# Antibody substitutions at the surface of a CENP-V/GFA domain

The target was a CENP-V/GFA domain-containing protein from Hyphomicrobiales, possibly a single domain of the full protein. Its binding site spanned several strands, a short helix and nearby loops, and the binder was an antibody Fv.

Target sequence: MRIRTGSCLCGAVGYRVEGEPLRVGLCHCADCRKSSGSAFVFFAVWPRRAFSHSGEIATFAGRSFCPACGSRLFCLREDAAEIRLGSLDSPPTDLAGS

Starting Fv: VH: EVQLVESGGGLVQPGGSLRLSCAASGFSSGLTAAHWVRQAPGKGLEWVAYISYNGKNKYYADSVKGRFTISADTSKNTAYLQMNSLRAEDTAVYYCARNYDGGYETLFVLAYWGQGTLVTVSS VL: DIQMTQSPSSLSASVGDRVTITCRASQSINTFLAWYQQKPGKAPKLLIYSASSLQSGVPSRFSGSRSGTDFTLTISSLQPEDFATYYCQQYIDYPYTFGQGTKVEIK

Structure prediction before any mutation:
Amino acid sequence: MRIRTGSCLCGAVGYRVEGEPLRVGLCHCADCRKSSGSAFVFFAVWPRRAFSHSGEIATFAGRSFCPACGSRLFCLREDAAEIRLGSLDSPPTDLAGS
Amino acid sequence: EVQLVESGGGLVQPGGSLRLSCAASGFSSGLTAAHWVRQAPGKGLEWVAYISYNGKNKYYADSVKGRFTISADTSKNTAYLQMNSLRAEDTAVYYCARNYDGGYETLFVLAYWGQGTLVTVSS
Amino acid sequence: DIQMTQSPSSLSASVGDRVTITCRASQSINTFLAWYQQKPGKAPKLLIYSASSLQSGVPSRFSGSRSGTDFTLTISSLQPEDFATYYCQQYIDYPYTFGQGTKVEIK
């Protein structure tokens, strides 16, 4: 079991998740494409109680990002935290084969 | 109101064993992640062990790894520290501490502390 | 392991003084830094989390700040009840680690 940390490009926002994700996925929907600027979003989901963040965030339609640099980081729900895996401090190579 | 009550401390000879308990009440989210932190006489704080809110993640300080085991009983909202092969340097007040966990917000700080239980390891 | 270097180890101050305690992390911990107060014979008490967020019930004379890996606890006007030992602690990764402590004594 391990901790994974992530951050925005400028370093003003950080987060941690503990343990293995509940699921890993790719999303090609229009909302994910437009909100990320990518052809898809590589994400994973942790229980909400395994997640914490620090620093000032802004949120649009549940999608949280750093207001200083614009990095898209996570989506928080009542029971889950969905992490944009590109925001992890270490490349998520161990999650790509799930 | 959150309350933490440690028990199980005492005098033990080197090589002996003790089991500490930390009973918790007042948490709205059920079982919360538990830590043990110790303080040797006249010294600073040393984190010892951790168990996550769901019991699946456990971590130990190197100084106790292989000798101490943290566990929890979710039905009693109680965490335990089984201490085996005790040494003189394990002499300390042992505090139970818990994360803040409101269900919708989790902080991994040591938000709540018990009053501590003294463990003395001496010949 | 992440080392937390705290300074000074002790200081003497008078009621009403501004007191500053510093803590340096050996590597980036972002803002996952807490400050605790401990009085003799008592358990530690959380003062500040996330480097600068004041815990509920803690007086506003306490504040925390961050510059990179350097963290500061400030007491703007020291009160008689503030004579205690203060610890910083990182909570970004296990093992959690504390600074060595700063004892604040009456002058």
């Amino acid at each position: 079991m391990r901790i994974r940390t992530g951050s925005c490009l400028c370093g003003a926002v950080g987060y941690r998740v503990e343990g293995e994700p509940l699921r890993v996925g790719l999303c090609h929907c229009a909302d994910c494409r437009k909100s990320s600027g990518s052809a898809f979003v590589f994400f994973a989901v942790w229980p909400r109680r395994a997640f914490s963040h620090s620093g000032e965030i802004a949120t649009f339609a549940g999608r949280s990002f750093c207001p200083a640099c614009g990095s898209r980081l996570f989506c928080l729900r009542e029971d889950a935290a969905e992490i944009r895996l590109g925001s992890l401090d270490s490349p998520p190579t161990d999650l790509a084969g799930s | 109101e959150v309350q933490l009550v440690e028990s199980g401390g005492g005098l033990v000879q080197p090589g002996g064993s003790l089991r500490l308990s930390c009973a918790a009440s007042g948490f709205s989210s059920g079982l919360t992640a538990a830590h043990w932190v110790r303080q040797a006489p006249g010294k600073g704080l040393e984190w010892v062990a951790y168990i996550s809110y769901n019991g699946k993640n456990k971590y130990y300080a190197d100084s106790v790894k292989g000798r101490f085991t943290i566990s929890a009983d979710t039905s009693k909202n109680t965490a335990y520290l089984q201490m085996n092969s005790l040494r003189a340097e394990d002499t300390a007040v042992y505090y139970c501490a818990r994360n803040y966990d409101g269900g919708y917000e989790t902080l991994f700080v040591l938000a709540y502390w018990g009053q501590g239980t003294l463990v003395t390891v001496s010949s | 392991d992440i080392q937390m270097t705290q300074s000074p180890s002790s200081l003497s101050a008078s009621v009403g003084d501004r007191v500053t305690i510093t803590c340096r992390a050996s590597q980036s911990i972002n803002t996952f830094l807490a400050w605790y107060q401990q009085k003799p014979g008592k358990a530690p008490k959380l003062l500040i989390y996330s480097a600068s967020s004041l815990q509920s019930g803690v007086p506003s004379r306490f504040s925390g700040s961050r510059s990179g890996t350097d963290f500061t606890l400030t007491i703007s006007s020291l009160q008689p009840e503030d004579f205690a030992t203060y610890y910083c602690q990182q909570y970004i990764d296990y093992p959690y680690t504390f600074g060595q402590g700063t004892k604040v004594e009456i002058k």

Numbering runs sequentially along each chain, without an antibody scheme. At the start, the light chain lay against the strands around target R16 and S54, while the heavy chain reached from target R16 and E18 to the helix carrying R48 and R49.

All structures and outcomes were inferred from computed predictions, and none was measured. Each step began from the parent sequence, meaning the best design up to that point.

## Step 1: heavy N57D

Heavy N57, in CDR-H2, only grazed target E18 and G19. With aspartate there, the design scored below the parent sequence and was dropped. No reliable pose emerged, but placing a carboxylate near target E18 may have caused repulsion.

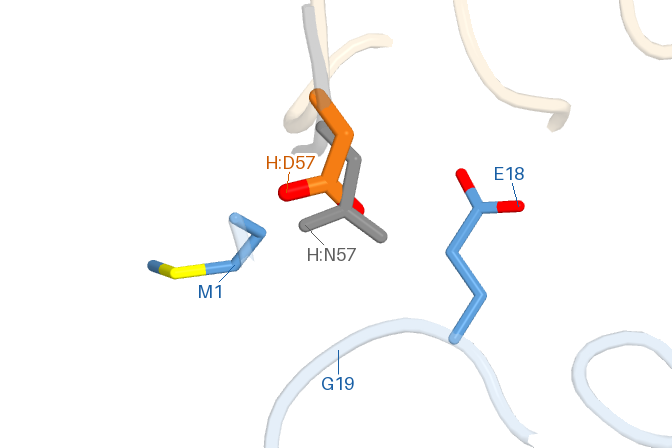
Heavy N57D is shown with the old side chain in gray, the new one in orange, and target M1, E18 and G19 in blue. The close-ups each come from a single predicted structure, whose polar contacts are dashed; the text goes by what most predictions agree on, which may be fewer bonds.

## Step 2: heavy D101G

Heavy D101, in CDR-H3, formed a salt bridge with target R49. Substituting glycine brought a large predicted loss, so aspartate stayed. The variant could not be placed with confidence. Removing the charge pair was a plausible cause, although glycine could also have loosened the loop.

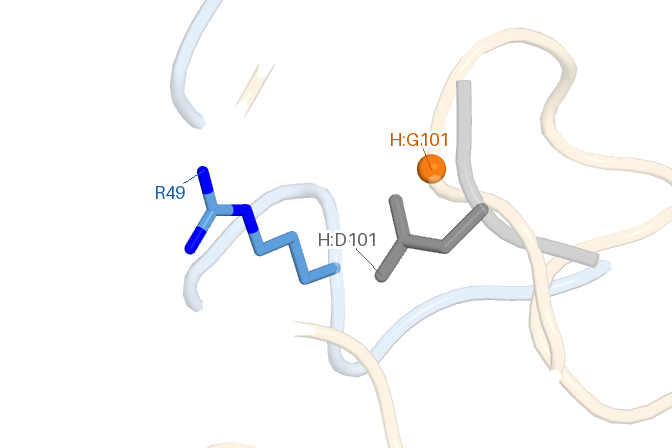
Heavy D101G is shown beside target R49.

## Step 3: light F32D

Light F32, in CDR-L1, rested against target G14, Y15, R16, H53 and S54. Predicted binding was far weaker with aspartate, and the parent sequence was retained. The new pose was uncertain, but a short, charged side chain was probably unable to cover this broad patch and costly to bury.

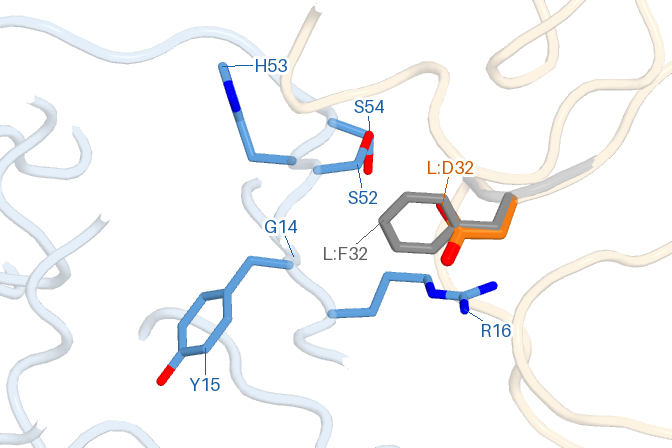
Light F32D is overlaid on the earlier design's pose, with target G14, Y15, R16, S52, H53 and S54.

## Step 4: heavy Y53N, heavy T106S and light F32S

These substitutions each shortened a side chain. Heavy Y53 in CDR-H2 and heavy T106 in CDR-H3 both leaned on target R49, with T106 also making a backbone hydrogen bond to target S52. Light F32 covered its patch on the strands.

The combination scored far below the parent sequence and was discarded. It gave no dependable pose. Lost packing was a reasonable explanation, though no single substitution could be blamed.

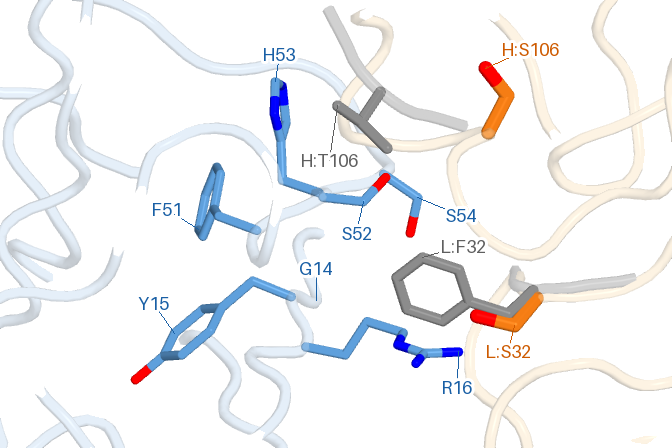
Light F32S and heavy T106S are overlaid on the earlier design's pose, with target G14 to R16 and F51 to S54.

## Step 5: heavy D101N

Heavy D101, the salt-bridge partner of target R49, was next replaced by asparagine. Predicted affinity was much lower, and aspartate again remained. The contacts could not be read reliably. Because asparagine keeps roughly the shape of aspartate, this result and the glycine result together suggested that the charge mattered in this parent sequence.

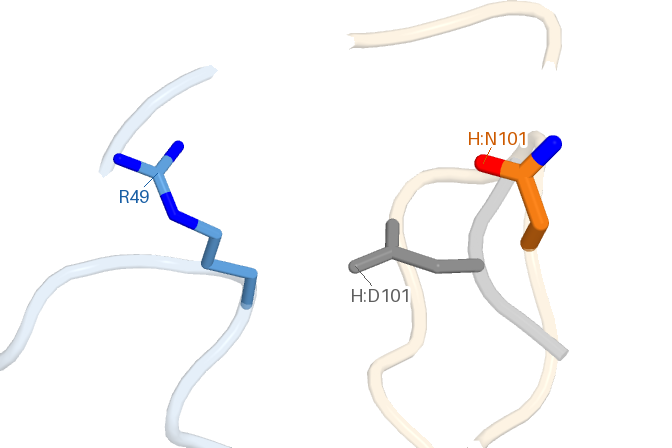
Heavy D101N is shown with target R49.

## Step 6: light F32L

Leucine replaced the light F32 ring that lay across target G14 to R16, H53 and S54. The predicted effect was negative, and phenylalanine was kept. No trustworthy pose resulted, but the loss was smaller than with aspartate. Hydrophobicity probably supplied part of what the patch needed, with a broad, flat ring fitting it better.

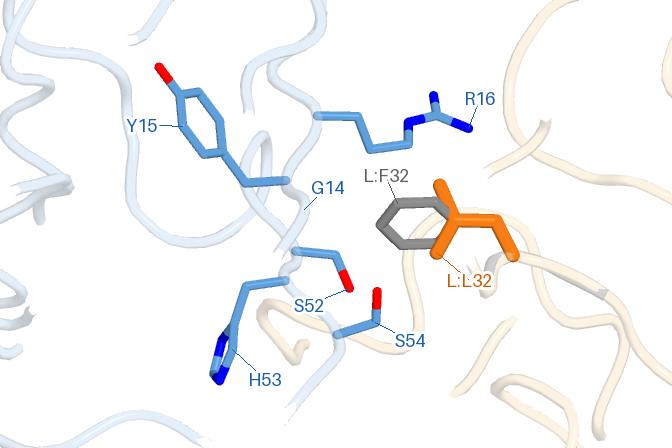
Light F32L is laid onto the earlier design's pose, beside target G14 to R16 and S52 to S54.

## Step 7: light D93E

Light D93, in CDR-L3, made only glancing contact with target I3. Lengthening it to glutamate made predicted binding far weaker, and the substitution was rejected. The variant had no well-defined pose, and the faint original contact did not explain so large an effect.

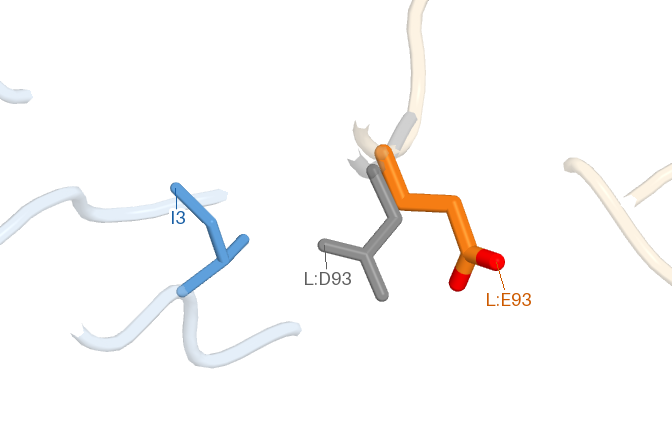
Light D93E is shown next to target I3.

## Step 8: heavy G102S

Heavy G102, in CDR-H3, had no persistent contact with the target. The serine variant scored above the parent sequence and took its place. Serine made no lasting contact either, so any benefit was presumably indirect, perhaps through restricting the loop's flexibility.

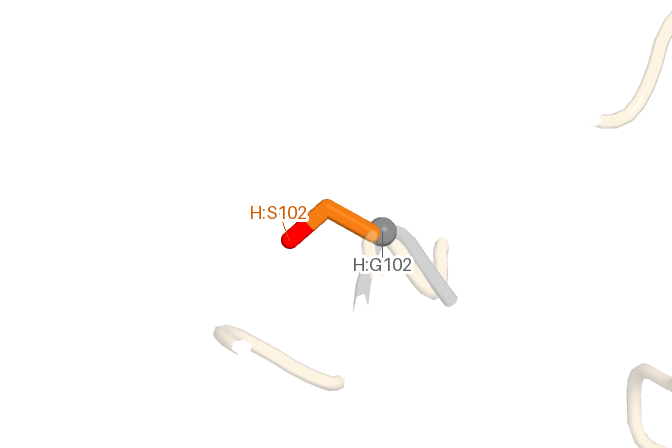
Heavy G102S is shown with no target residue near enough to draw.

## Step 9: heavy Y104K

Heavy Y104, in CDR-H3, lay against target E78 and made a backbone hydrogen bond to target R48. Lysine left predicted affinity essentially unchanged and was not adopted.

The backbone bond survived, while the packing against target E78 disappeared, as did that of light Y94 against target R2. Lysine formed no salt bridge with E78. The ring therefore seemed to contribute little.

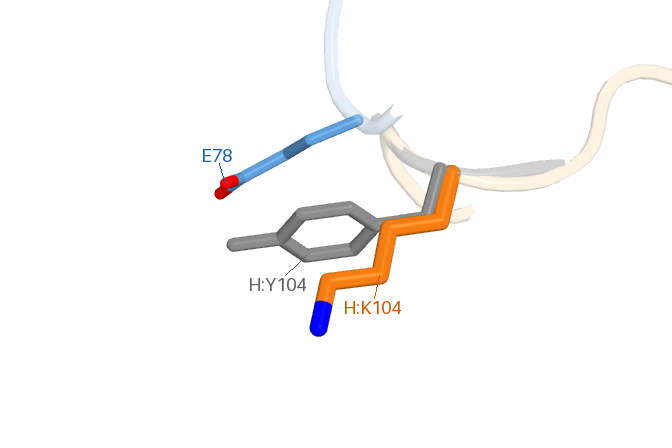
Heavy Y104K is shown alongside target E78.

## Step 10: heavy G55V, heavy N99D and light T31S

Neither heavy G55 in CDR-H2 nor heavy N99 in CDR-H3 touched the target consistently, whereas light T31 in CDR-L1 hydrogen-bonded to target S54. Together the substitutions produced a predicted gain, and all were carried forward.

Heavy V55 and D99 still lacked stable contacts, and light S31 merely brushed target S54. Elsewhere, heavy N57 settled against target E18, and light N30 met target G14 and hydrogen-bonded to the backbone of G11. Light Y94 lost its contacts with target R2, and the salt bridge from heavy D101 to target R49 disappeared despite its earlier apparent importance. A rearranged interface may have accounted for the gain, but this step alone could not apportion credit.

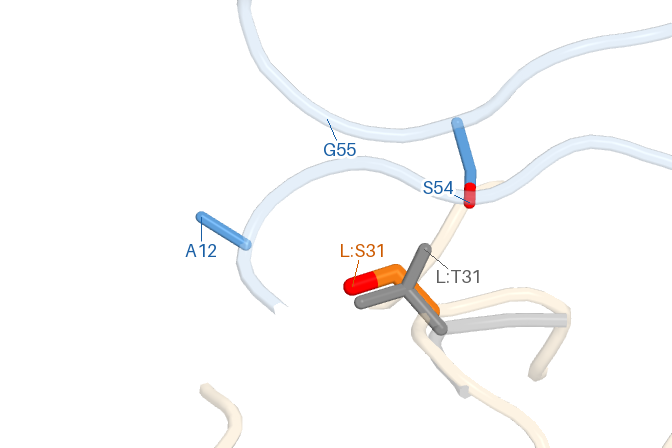
Light T31S is shown with target A12, S54 and G55.

## Step 11: heavy Y53Q

Glutamine replaced heavy Y53, whose ring rested on target R49. Predicted binding was weaker, so tyrosine stayed. Glutamine still lay against R49, and heavy G103 gained a backbone hydrogen bond to the same arginine. An aromatic face probably suited arginine better than a flexible amide side chain did.

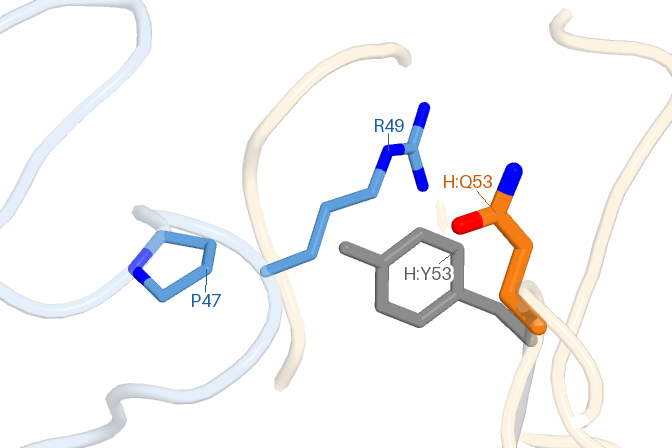
Heavy Y53Q is shown near target P47 and R49.

## Step 12: heavy S28T

Heavy S28, in CDR-H1, had no regular partner on the target. The threonine variant scored about level with the parent sequence, which was retained. Threonine found no partner either, and a new salt bridge between heavy E105 and target R48 brought no evident advantage.

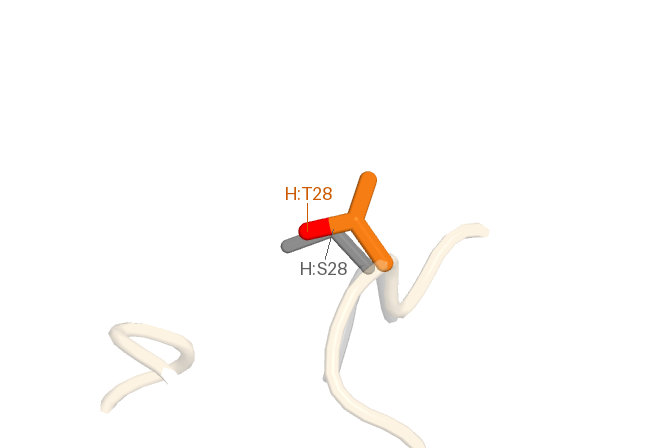
Heavy S28T is shown without target residues, none being within drawing range.

## Step 13: light S31T

Light S31, in marginal contact with target S54, was returned to threonine. This gave a predicted loss, and serine remained.

The hydrogen bond from this position to target S54 came back, but light N30 lost its own bonds to S54 and the target G14 backbone, and heavy N57 no longer rested on target E18. The reversal isolated one substitution from step 10 and showed that serine was favored in this background, possibly because its smaller size let light N30 engage.

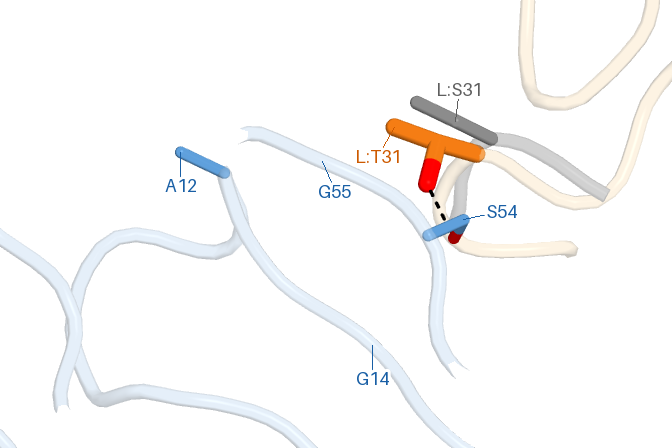
Light S31T is shown with target A12, G14, S54 and G55.

## Step 14: light N30H

Light N30, in CDR-L1, sat against target G14 and hydrogen-bonded to target S54 and the backbones of G11 and G14. Predicted affinity was higher with histidine, which entered the parent sequence.

Histidine kept the packing against G14 but bonded instead to target D89 and the G6 backbone. Heavy Y59 met target M1, heavy G103 gained a backbone bond to target R49, and heavy N57 lost its packing against target E18. The imidazole's longer reach may have offered better-placed polar partners.

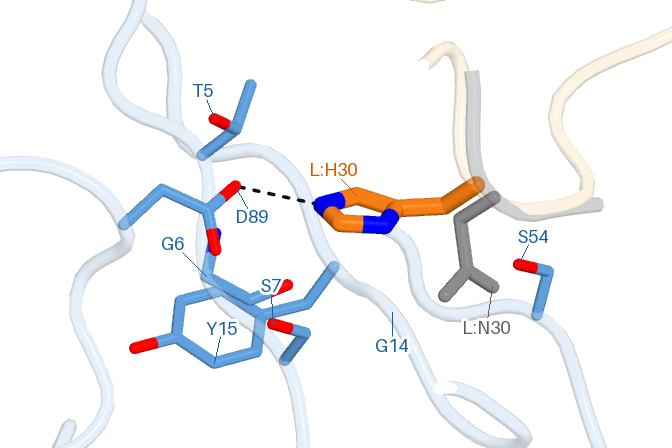
Light N30H is shown among target T5, G6, S7, G14, Y15, S54 and D89.

## Step 15: heavy L31F

Heavy L31, in CDR-H1, by now only skimmed target R49. The predicted effect of phenylalanine was positive, and it was kept.

The ring likewise scarcely reached R49. Elsewhere, light D93 formed a salt bridge with target R2, heavy N57 and Y59 left target M1 for E18 and R2 respectively, and heavy G103 lost its bond to R49. Local contacts did not explain the gain, which may have reflected a shift in how the Fv sat.

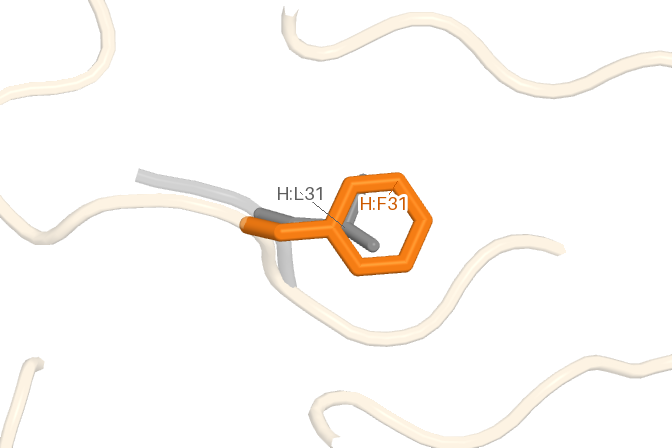
Heavy L31F is shown with no target residue close enough to appear.

## The final design and what the target favored

The design from step 15 was the best overall, scoring far above the start with a confidently predicted interface. It carried heavy L31F, G55V, N99D and G102S, along with light N30H and T31S.

Final Fv: VH: EVQLVESGGGLVQPGGSLRLSCAASGFSSGFTAAHWVRQAPGKGLEWVAYISYNVKNKYYADSVKGRFTISADTSKNTAYLQMNSLRAEDTAVYYCARDYDSGYETLFVLAYWGQGTLVTVSS VL: DIQMTQSPSSLSASVGDRVTITCRASQSIHSFLAWYQQKPGKAPKLLIYSASSLQSGVPSRFSGSRSGTDFTLTISSLQPEDFATYYCQQYIDYPYTFGQGTKVEIK

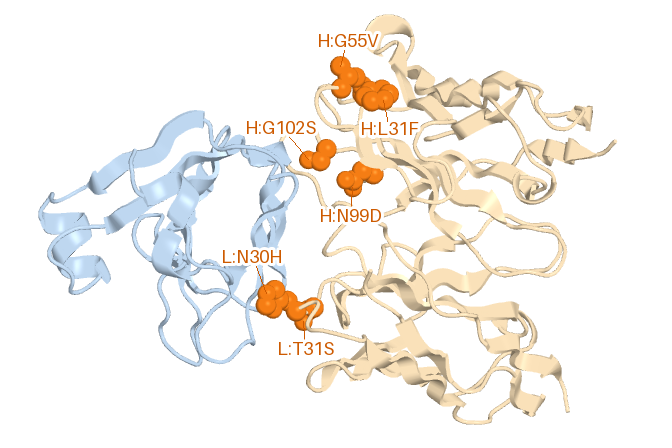
The final complex is shown with the target in pale blue, the binder in pale orange and side chains that differ from the start as orange spheres.

The modelled interface centered on aromatic side chains. Heavy F108 and light F32 covered the strands around target R16 and S52, while heavy Y50 and light Y91, Y94 and Y96 supplied hydrogen bonds to target R16 or E18. Of these, only light F32 was varied. Heavy Y53 and T106 held target R49, and heavy Y59 and light D93 engaged target R2.

The predictions favored aromatic rings at light 32 and heavy 53, histidine at light 30 beside a small serine at light 31, and the shorter acid, aspartate, at light 93. They also favored serine at heavy 102 and phenylalanine at heavy 31, apparently indirectly. They argued against shrinking the rings at light 32 and heavy 53, placing an acid at heavy 57 near target E18, or neutralizing heavy D101, although that position was tested only before its salt bridge disappeared.